# Side-chain substitutions in a minibinder against Prophage PssSM-02

Target, Prophage PssSM-02: MSTYPYIATITVSTENFGGDVEATENPGIRVGLEAVTETLKKVHFVNTLAAPDGATHICVTLDNGLSYYGPIVNGHAELEGGWIAFECDMLTPQELGL

Starting binder: NLVRRMRRAIRFFIHQLRQRLERDPGATEEEVREAAAWAEALERIEDEEGLLELAEKVFRLRRKVRERARRQ

Modelled complex:
Amino acid sequence: MSTYPYIATITVSTENFGGDVEATENPGIRVGLEAVTETLKKVHFVNTLAAPDGATHICVTLDNGLSYYGPIVNGHAELEGGWIAFECDMLTPQELGL
Amino acid sequence: NLVRRMRRAIRFFIHQLRQRLERDPGATEEEVREAAAWAEALERIEDEEGLLELAEKVFRLRRKVRERARRQ
């Protein structure tokens, strides 16, 4: 049984050199956030997510404003939900949420 | 490389903030100009200390915009 205690905005984006970013926001997603290691996180979500073609990065923003951002390592998605594993690209996501 | 990772993250958050400002009826011209200027300045910053200074400004405005939206 999976537990999804948070509501988050999941934003999936491309990596662009020189400053251009393509990003797709998915607001109001029920999620569970798992710290697999100190630097590897997994977000479990219900339903489906929209993403740009060639997505490389994810940001999970909780409703308190804290954000976790980094490159996607792997993922799995079905109609009822899925998960995305990502490295936390910032050392302290809470510092980014100052 | 820490500097590269910080720059990429800050670039994403500035992009997100600018999109939010475009959609926020409470956004001021100064807020829009500041965020645009930060996007430009980001690419000229070469060290961790400068990136942190910019990040603080970006996240301060992000918090303000978020709080404004919640009051709506």

All structures and binding effects described here were predicted by computation, not measured.

## 1. R5T/F59I/R66Q

R5T/F59I/R66Q yielded a binder predicted to grip the target less firmly than the baseline (the best design so far, here the starting one). On the binder's first helix, R5 had lain against target D89. On its third, F59 had covered target L96 and L98, while R66 hydrogen-bonded to the target backbone at D63. Each replacement was shorter, plausibly costing reach, but the variant could not be placed reliably and no single culprit emerged.

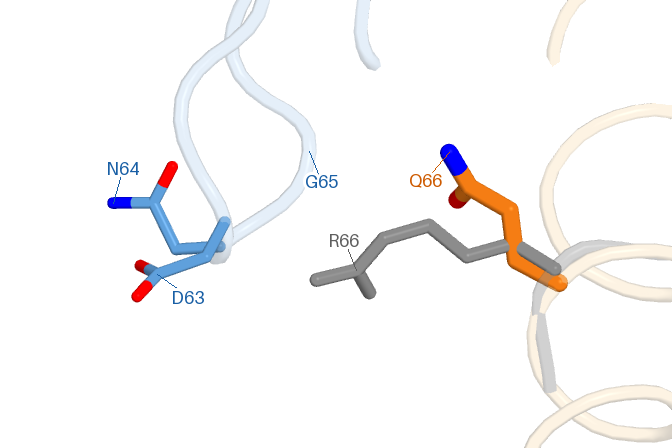
R66Q near target D63, N64 and G65, overlaid on the earlier pose, with the old side chain gray, the new one orange and target residues blue. These views use one predicted model apiece and draw its polar contacts as dashes; the discussion ignores those that don't recur across predictions.

## 2. R8W/R62K

Judged against the baseline, R8W/R62K conferred diminished predicted binding. Binder R8 had formed a salt bridge with target E15 and rested on H57, while binder R62 hydrogen-bonded to target S67 and the G65 backbone. Tryptophan carries no charge, and lysine lacks arginine's broad array of hydrogen-bond donors. Either could have mattered, as the new binding mode was uncertain.

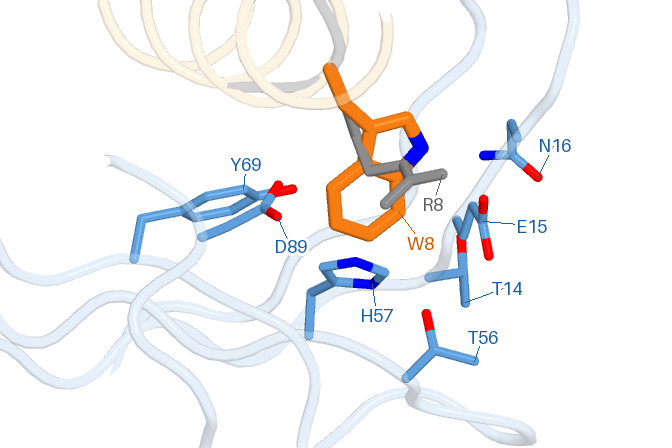
R8W superimposed on the earlier pose, near target E15, H57 and Y69.

## 3. A9E

The A9E variant was a weaker binder than the baseline in the predictions, with no dependable docking position. A9, on the binder's first helix, had sat against target Y69. This lone substitution suggested that the spot suited a small nonpolar side chain, with glutamate probably too large or too costly to strip of water.

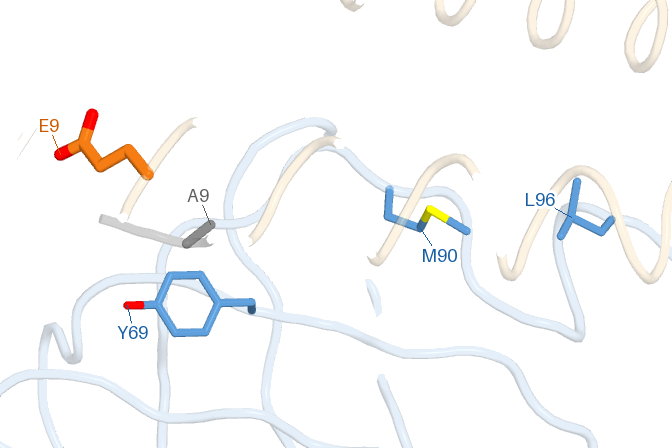
A9E with target Y69, M90 and L96.

## 4. R8M/R66W

In terms of predicted binding, R8M/R66W left the binder about on par with the baseline, and it was not adopted. Binder M8 gave up the salt bridge to target E15 but kept touching H57, reached N16 and F17, and made a backbone hydrogen bond with N16. Binder W66 traded its predecessor's hydrogen bond for packing across target T61, D63, N64 and G65, and binder R70 also met D63. The new contacts apparently offset the lost ones, so neither arginine was indispensable.

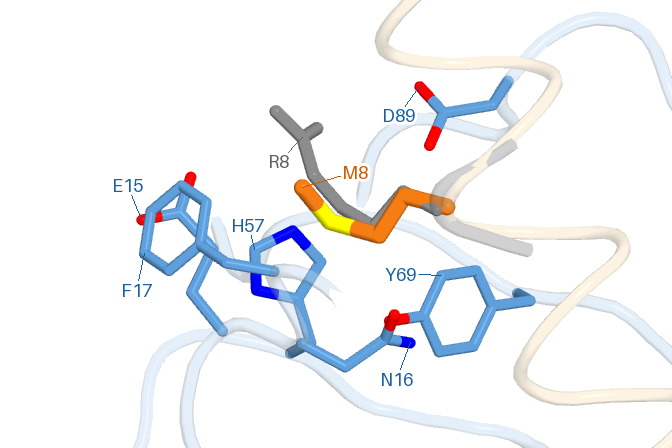
R8M among target E15, N16, F17 and H57.

## 5. R20Q/R23T/R66K

With R20Q/R23T/R66K, predicted binding suffered, and the complex was poorly defined. Binder R20 had been salt-bridged to target E25, which binder R23 only grazed. Both became neutral, while lysine replaced the arginine bonded to the target's D63 backbone. Losing the charge partner of E25 was a reasonable explanation, though an untested one.

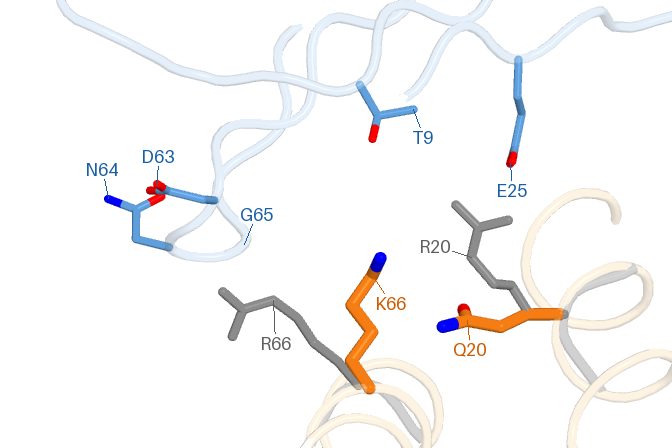
R66K and R20Q mapped onto the earlier pose, with target E25, D63, N64 and G65.

## 6. F13Q/E53L/F59G

Binding-wise, the F13Q/E53L/F59G variant was computed to be impaired. Binder F13 had covered target C59, S67 and Y69 on the strands, and binder F59 the target's L96 and L98; binder E53 had no lasting contact. Removing both rings presumably sacrificed buried nonpolar surface, and glycine tends to loosen a helix. No trustworthy arrangement emerged to separate these effects.

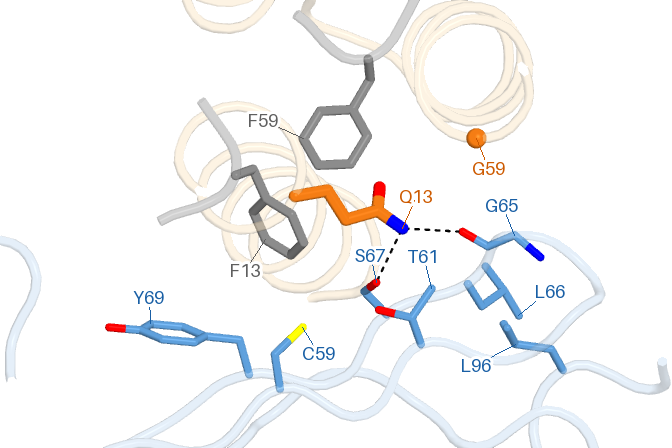
F13Q and F59G with target C59, S67, Y69 and L96.

## 7. M6L/H15D

M6L/H15D gave a binder expected to hold the target less firmly than the baseline, in an unresolved orientation. Binder M6 had made no consistent contact, whereas binder H15 leaned on target V21. A short, charged aspartate is a poor partner for valine, making H15D the likelier cause, although M6L was not ruled out.

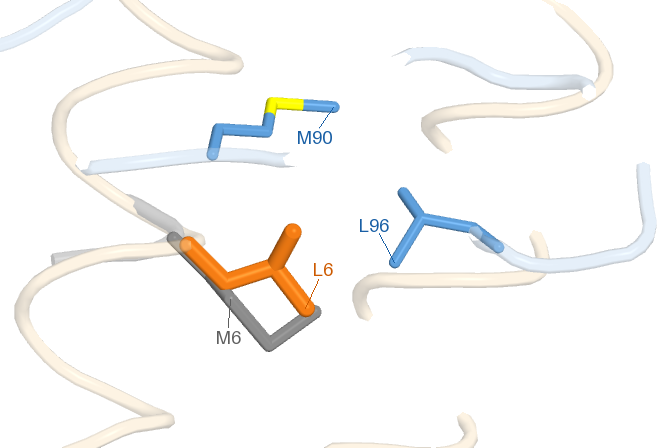
M6L near target M90 and L96.

## 8. F12D/R63H/R66I

Relative to the baseline, F12D/R63H/R66I reduced predicted binding and left the docking in doubt. Binder F12 had spanned target T11, C59 and Y69, so aspartate put a charge where a ring had fitted. Binder R63 had merely brushed target G97 and L98, and isoleucine could not reproduce the hydrogen bond from binder R66 to target D63. F12D looked the most disruptive chemically, but it was not tested alone.

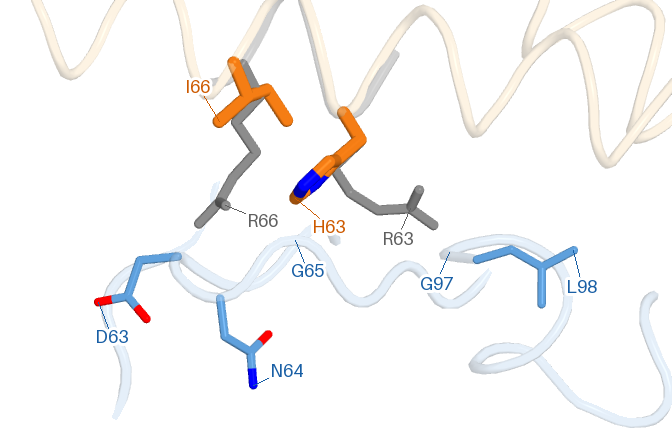
R66I and R63H overlaid on the earlier pose, beside target D63, N64, G65, G97 and L98.

## 9. R62H

The R62H variant was modelled as a weaker binder than the baseline and found no convincing fit. From the binder's third helix, R62 had reached both target S67 and the G65 backbone. Histidine is shorter and mostly neutral, and probably could not bridge them. This isolated change suggested that R62K might also have contributed to the loss in variant 2.

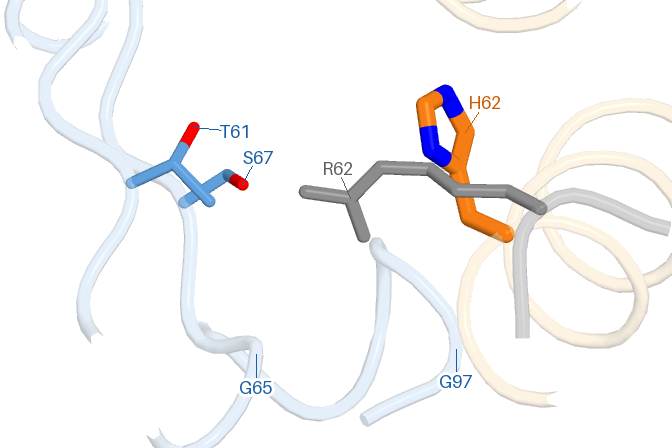
R62H with target T61, G65 and S67.

## 10. E56R

E56R made the binder superior to the baseline in predicted binding, and this variant became the new baseline. E56, on the binder's third helix, had only skimmed target L98, whereas R56 hydrogen-bonded to the backbone of target L96. Arginine is longer and can donate to a backbone carbonyl, which a charged glutamate cannot. It may also have suited the acidic target's overall charge.

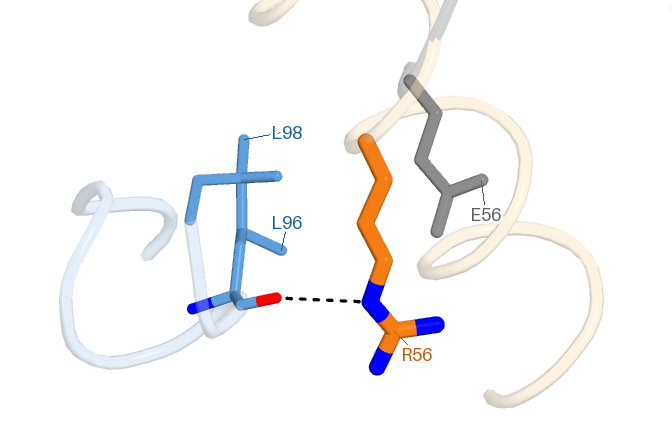
E56R beside target L96 and L98.

## 11. A9W/F12W

With A9W/F12W, predicted binding suffered badly against the new baseline, and no reliable complex formed in the model. Binder A9 had nestled against target Y69 and L91, next to binder F12 on target T11, C59 and Y69. Two tryptophans a helical turn apart probably overcrowded the space around that tyrosine. As with A9E, the result was consistent with little spare room at binder position 9.

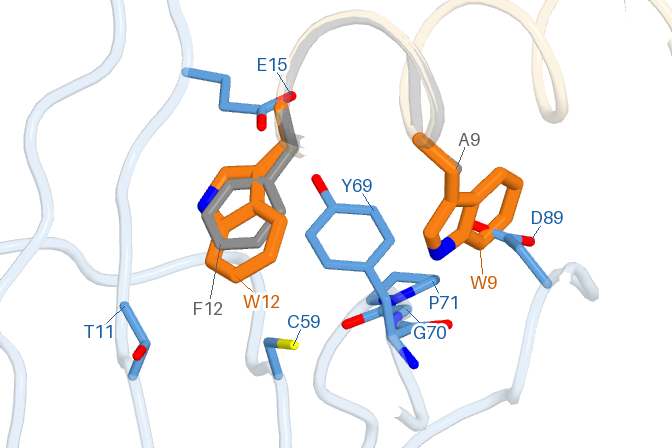
A9W and F12W superimposed on the earlier pose, with target T11, C59 and Y69.

## 12. R8F/R60Q/R62Q

For binding, the R8F/R60Q/R62Q variant was predicted to be severely impaired, its placement unclear. It removed binder R8's salt bridge to target E15 and shortened binder R62, the partner of target G65 and S67. Binder R60 had no persistent contact. Since R8 had proved replaceable in variant 4 and R62H alone had hurt, R62Q was the leading suspect, though losing three positive charges may have added to it.

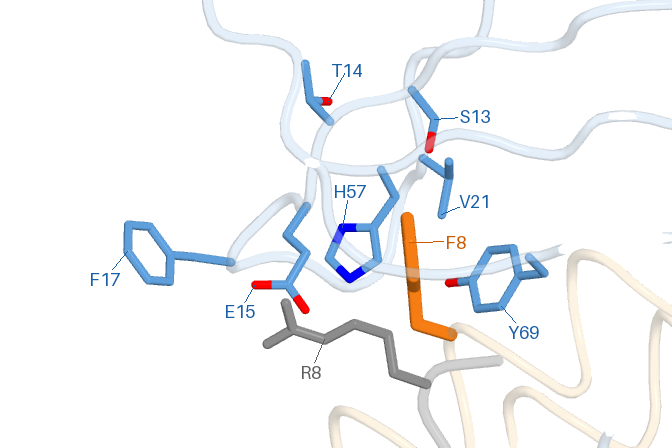
R8F near target E15, F17, H57 and Y69.

## 13. Q19R

Q19R produced a binder computed to grip the target less firmly than the baseline. Neither side chain at this first-helix position engaged the target steadily. Elsewhere, binder F59 lost contact with target L91, but the local contacts did not explain why. Extra positive charge was evidently not helpful everywhere.

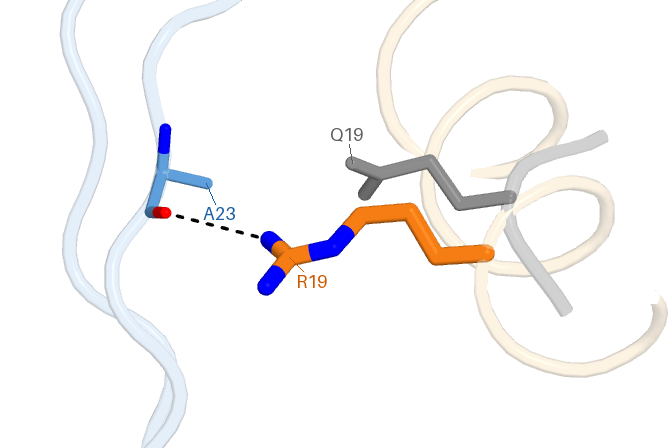
Q19R near target A23.

## 14. R11K/F12M/F59N

Compared with the baseline, R11K/F12M/F59N greatly diminished predicted binding, leaving no credible bound arrangement. Binder R11 had touched target G19, F12 had covered target T11, C59 and Y69, and F59 had rested on target L91 and L96. Methionine kept the nonpolar character but not the flat ring, and asparagine offered leucines little. Both helices may therefore have lost their hold together.

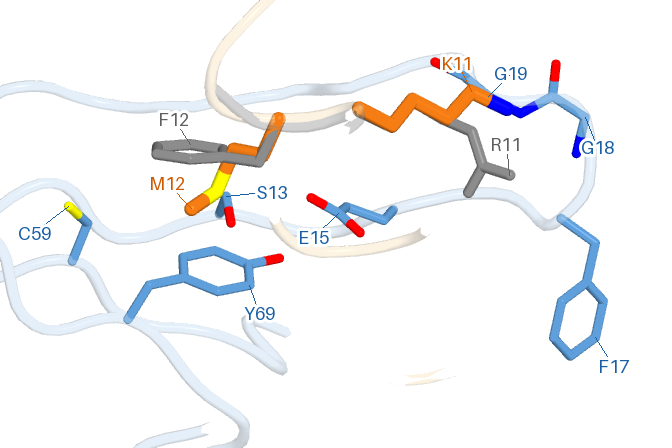
F12M and R11K mapped onto the earlier pose, near target G19, C59 and Y69.

## 15. F13R/R23L

The F13R/R23L variant was a far weaker binder than the baseline in the calculations, and its orientation was uncertain. Arginine introduced a charge where binder F13 had lain over target C59, S67 and Y69. Leucine removed the salt bridge that binder R23 made to target E25 in this baseline. As with F13Q, a polar replacement for the ring was a plausible cause, though not an isolated one.

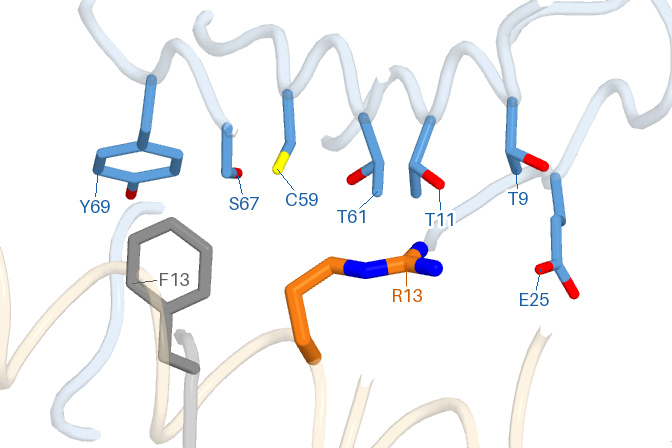
F13R with target C59, T61, S67 and Y69.

## 16. V3I/I10V/L52E

V3I/I10V/L52E improved on the baseline in predicted binding, and all three substitutions were carried forward. On the binder's first helix, position 3 remained without steady contact, while V10 settled against target L91, which I10 had hardly reached. On the third, E52 only brushed target L91 and L96, as L52 had. Binder R56 also gained packing on target L98, and binder F59 on T92. The smaller valine may have allowed closer seating, but the credit belonged to the set.

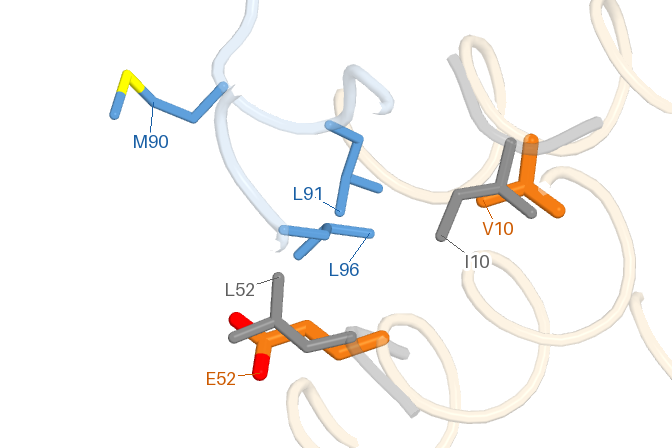
L52E and I10V near target M90, L91 and L96.

## 17. F12M/E52H/F59L

With F12M/E52H/F59L, predicted binding fell sharply from the new baseline, and the binder could not be positioned with confidence. Binder F12 had covered target T11, S13, C59 and Y69, and binder F59 had spread over target L91, T92, P93, L96 and L98. Binder E52 had been marginal. Both phenylalanine replacements were hydrophobic, hinting that ring size and shape mattered in at least one of these sites.

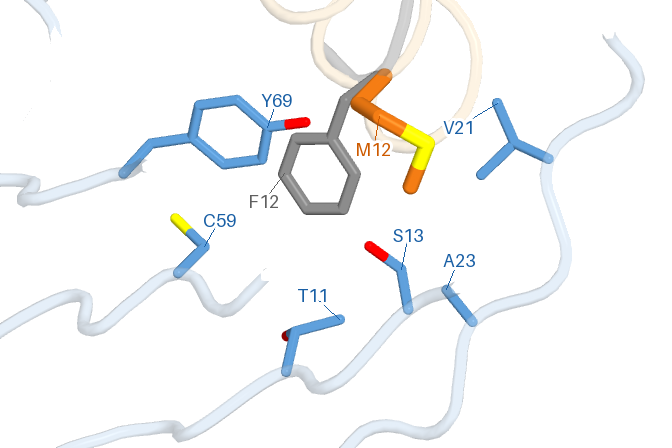
F12M overlaid on the earlier pose, with target T11, S13, C59 and Y69.

## 18. R23E/R63F

Binding-wise, the R23E/R63F variant was predicted to be improved, and both substitutions were kept. Binder E23 lost the salt bridge to target E25, and binder F63 gave up a faint touch on target L98; neither made steady contact. Instead, binder R8 gained a hydrogen bond to target T56, and binder E52 and R56 packed against target L96. The gain seemed indirect, and the contacts did not reveal which substitution caused it. R23's bridge was dispensable here, pointing further toward F13R in variant 15.

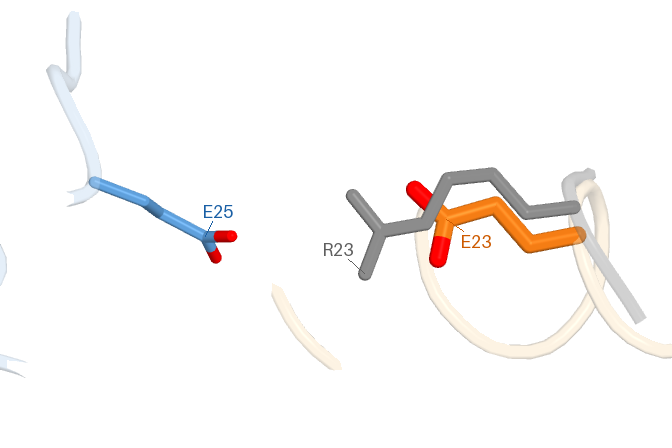
R23E near target E25.

## What the predictions favor

The best design overall was variant 18, which carried V3I/I10V/R23E/L52E/E56R/R63F. It was predicted to bind far better than the starting design, with a confidently modelled interface.

Final binder: NLIRRMRRAVRFFIHQLRQRLEEDPGATEEEVREAAAWAEALERIEDEEGLEELARKVFRLRFKVRERARRQ

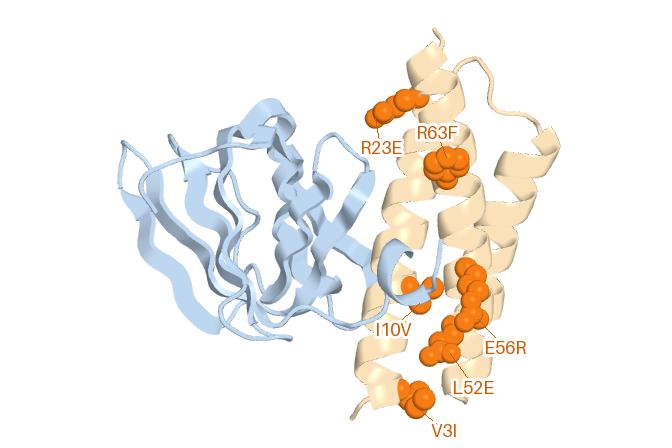
The final complex, with the target pale blue, the binder pale orange and side chains that differ from the start as orange spheres.

On the binder's first helix, the predictions favored a small A9 against target Y69, beside F12 and F13 over the strand surface around target C59 and Y69. Binder H15 covered target V21, and binder M6 met target L91. Arginines paired with the surrounding acids: binder R5 with target E87 and D89, binder R8 and R11 with target E15, and binder R20 with target E25.

On the third helix, they favored an aromatic F59 against target T92, P93, L96 and L98, flanked by the long side chains of binder E52, R56 and R60. Arginine was preferred to glutamate at binder position 56, and at 62, where it hydrogen-bonded to target G65 and S67, no replacement tried held up. Binder positions 8 and 66 were more forgiving, accepting methionine and tryptophan together.

The changes to avoid, by these predictions, were bulk or charge at binder position 9, a shorter side chain at 62, and arginine at 19. Every variant that replaced binder F12, F13 or F59 also lost ground, though always with other substitutions present. Overall, the models favored keeping those rings and surrounding them with long side chains that reached the target's acids and backbone.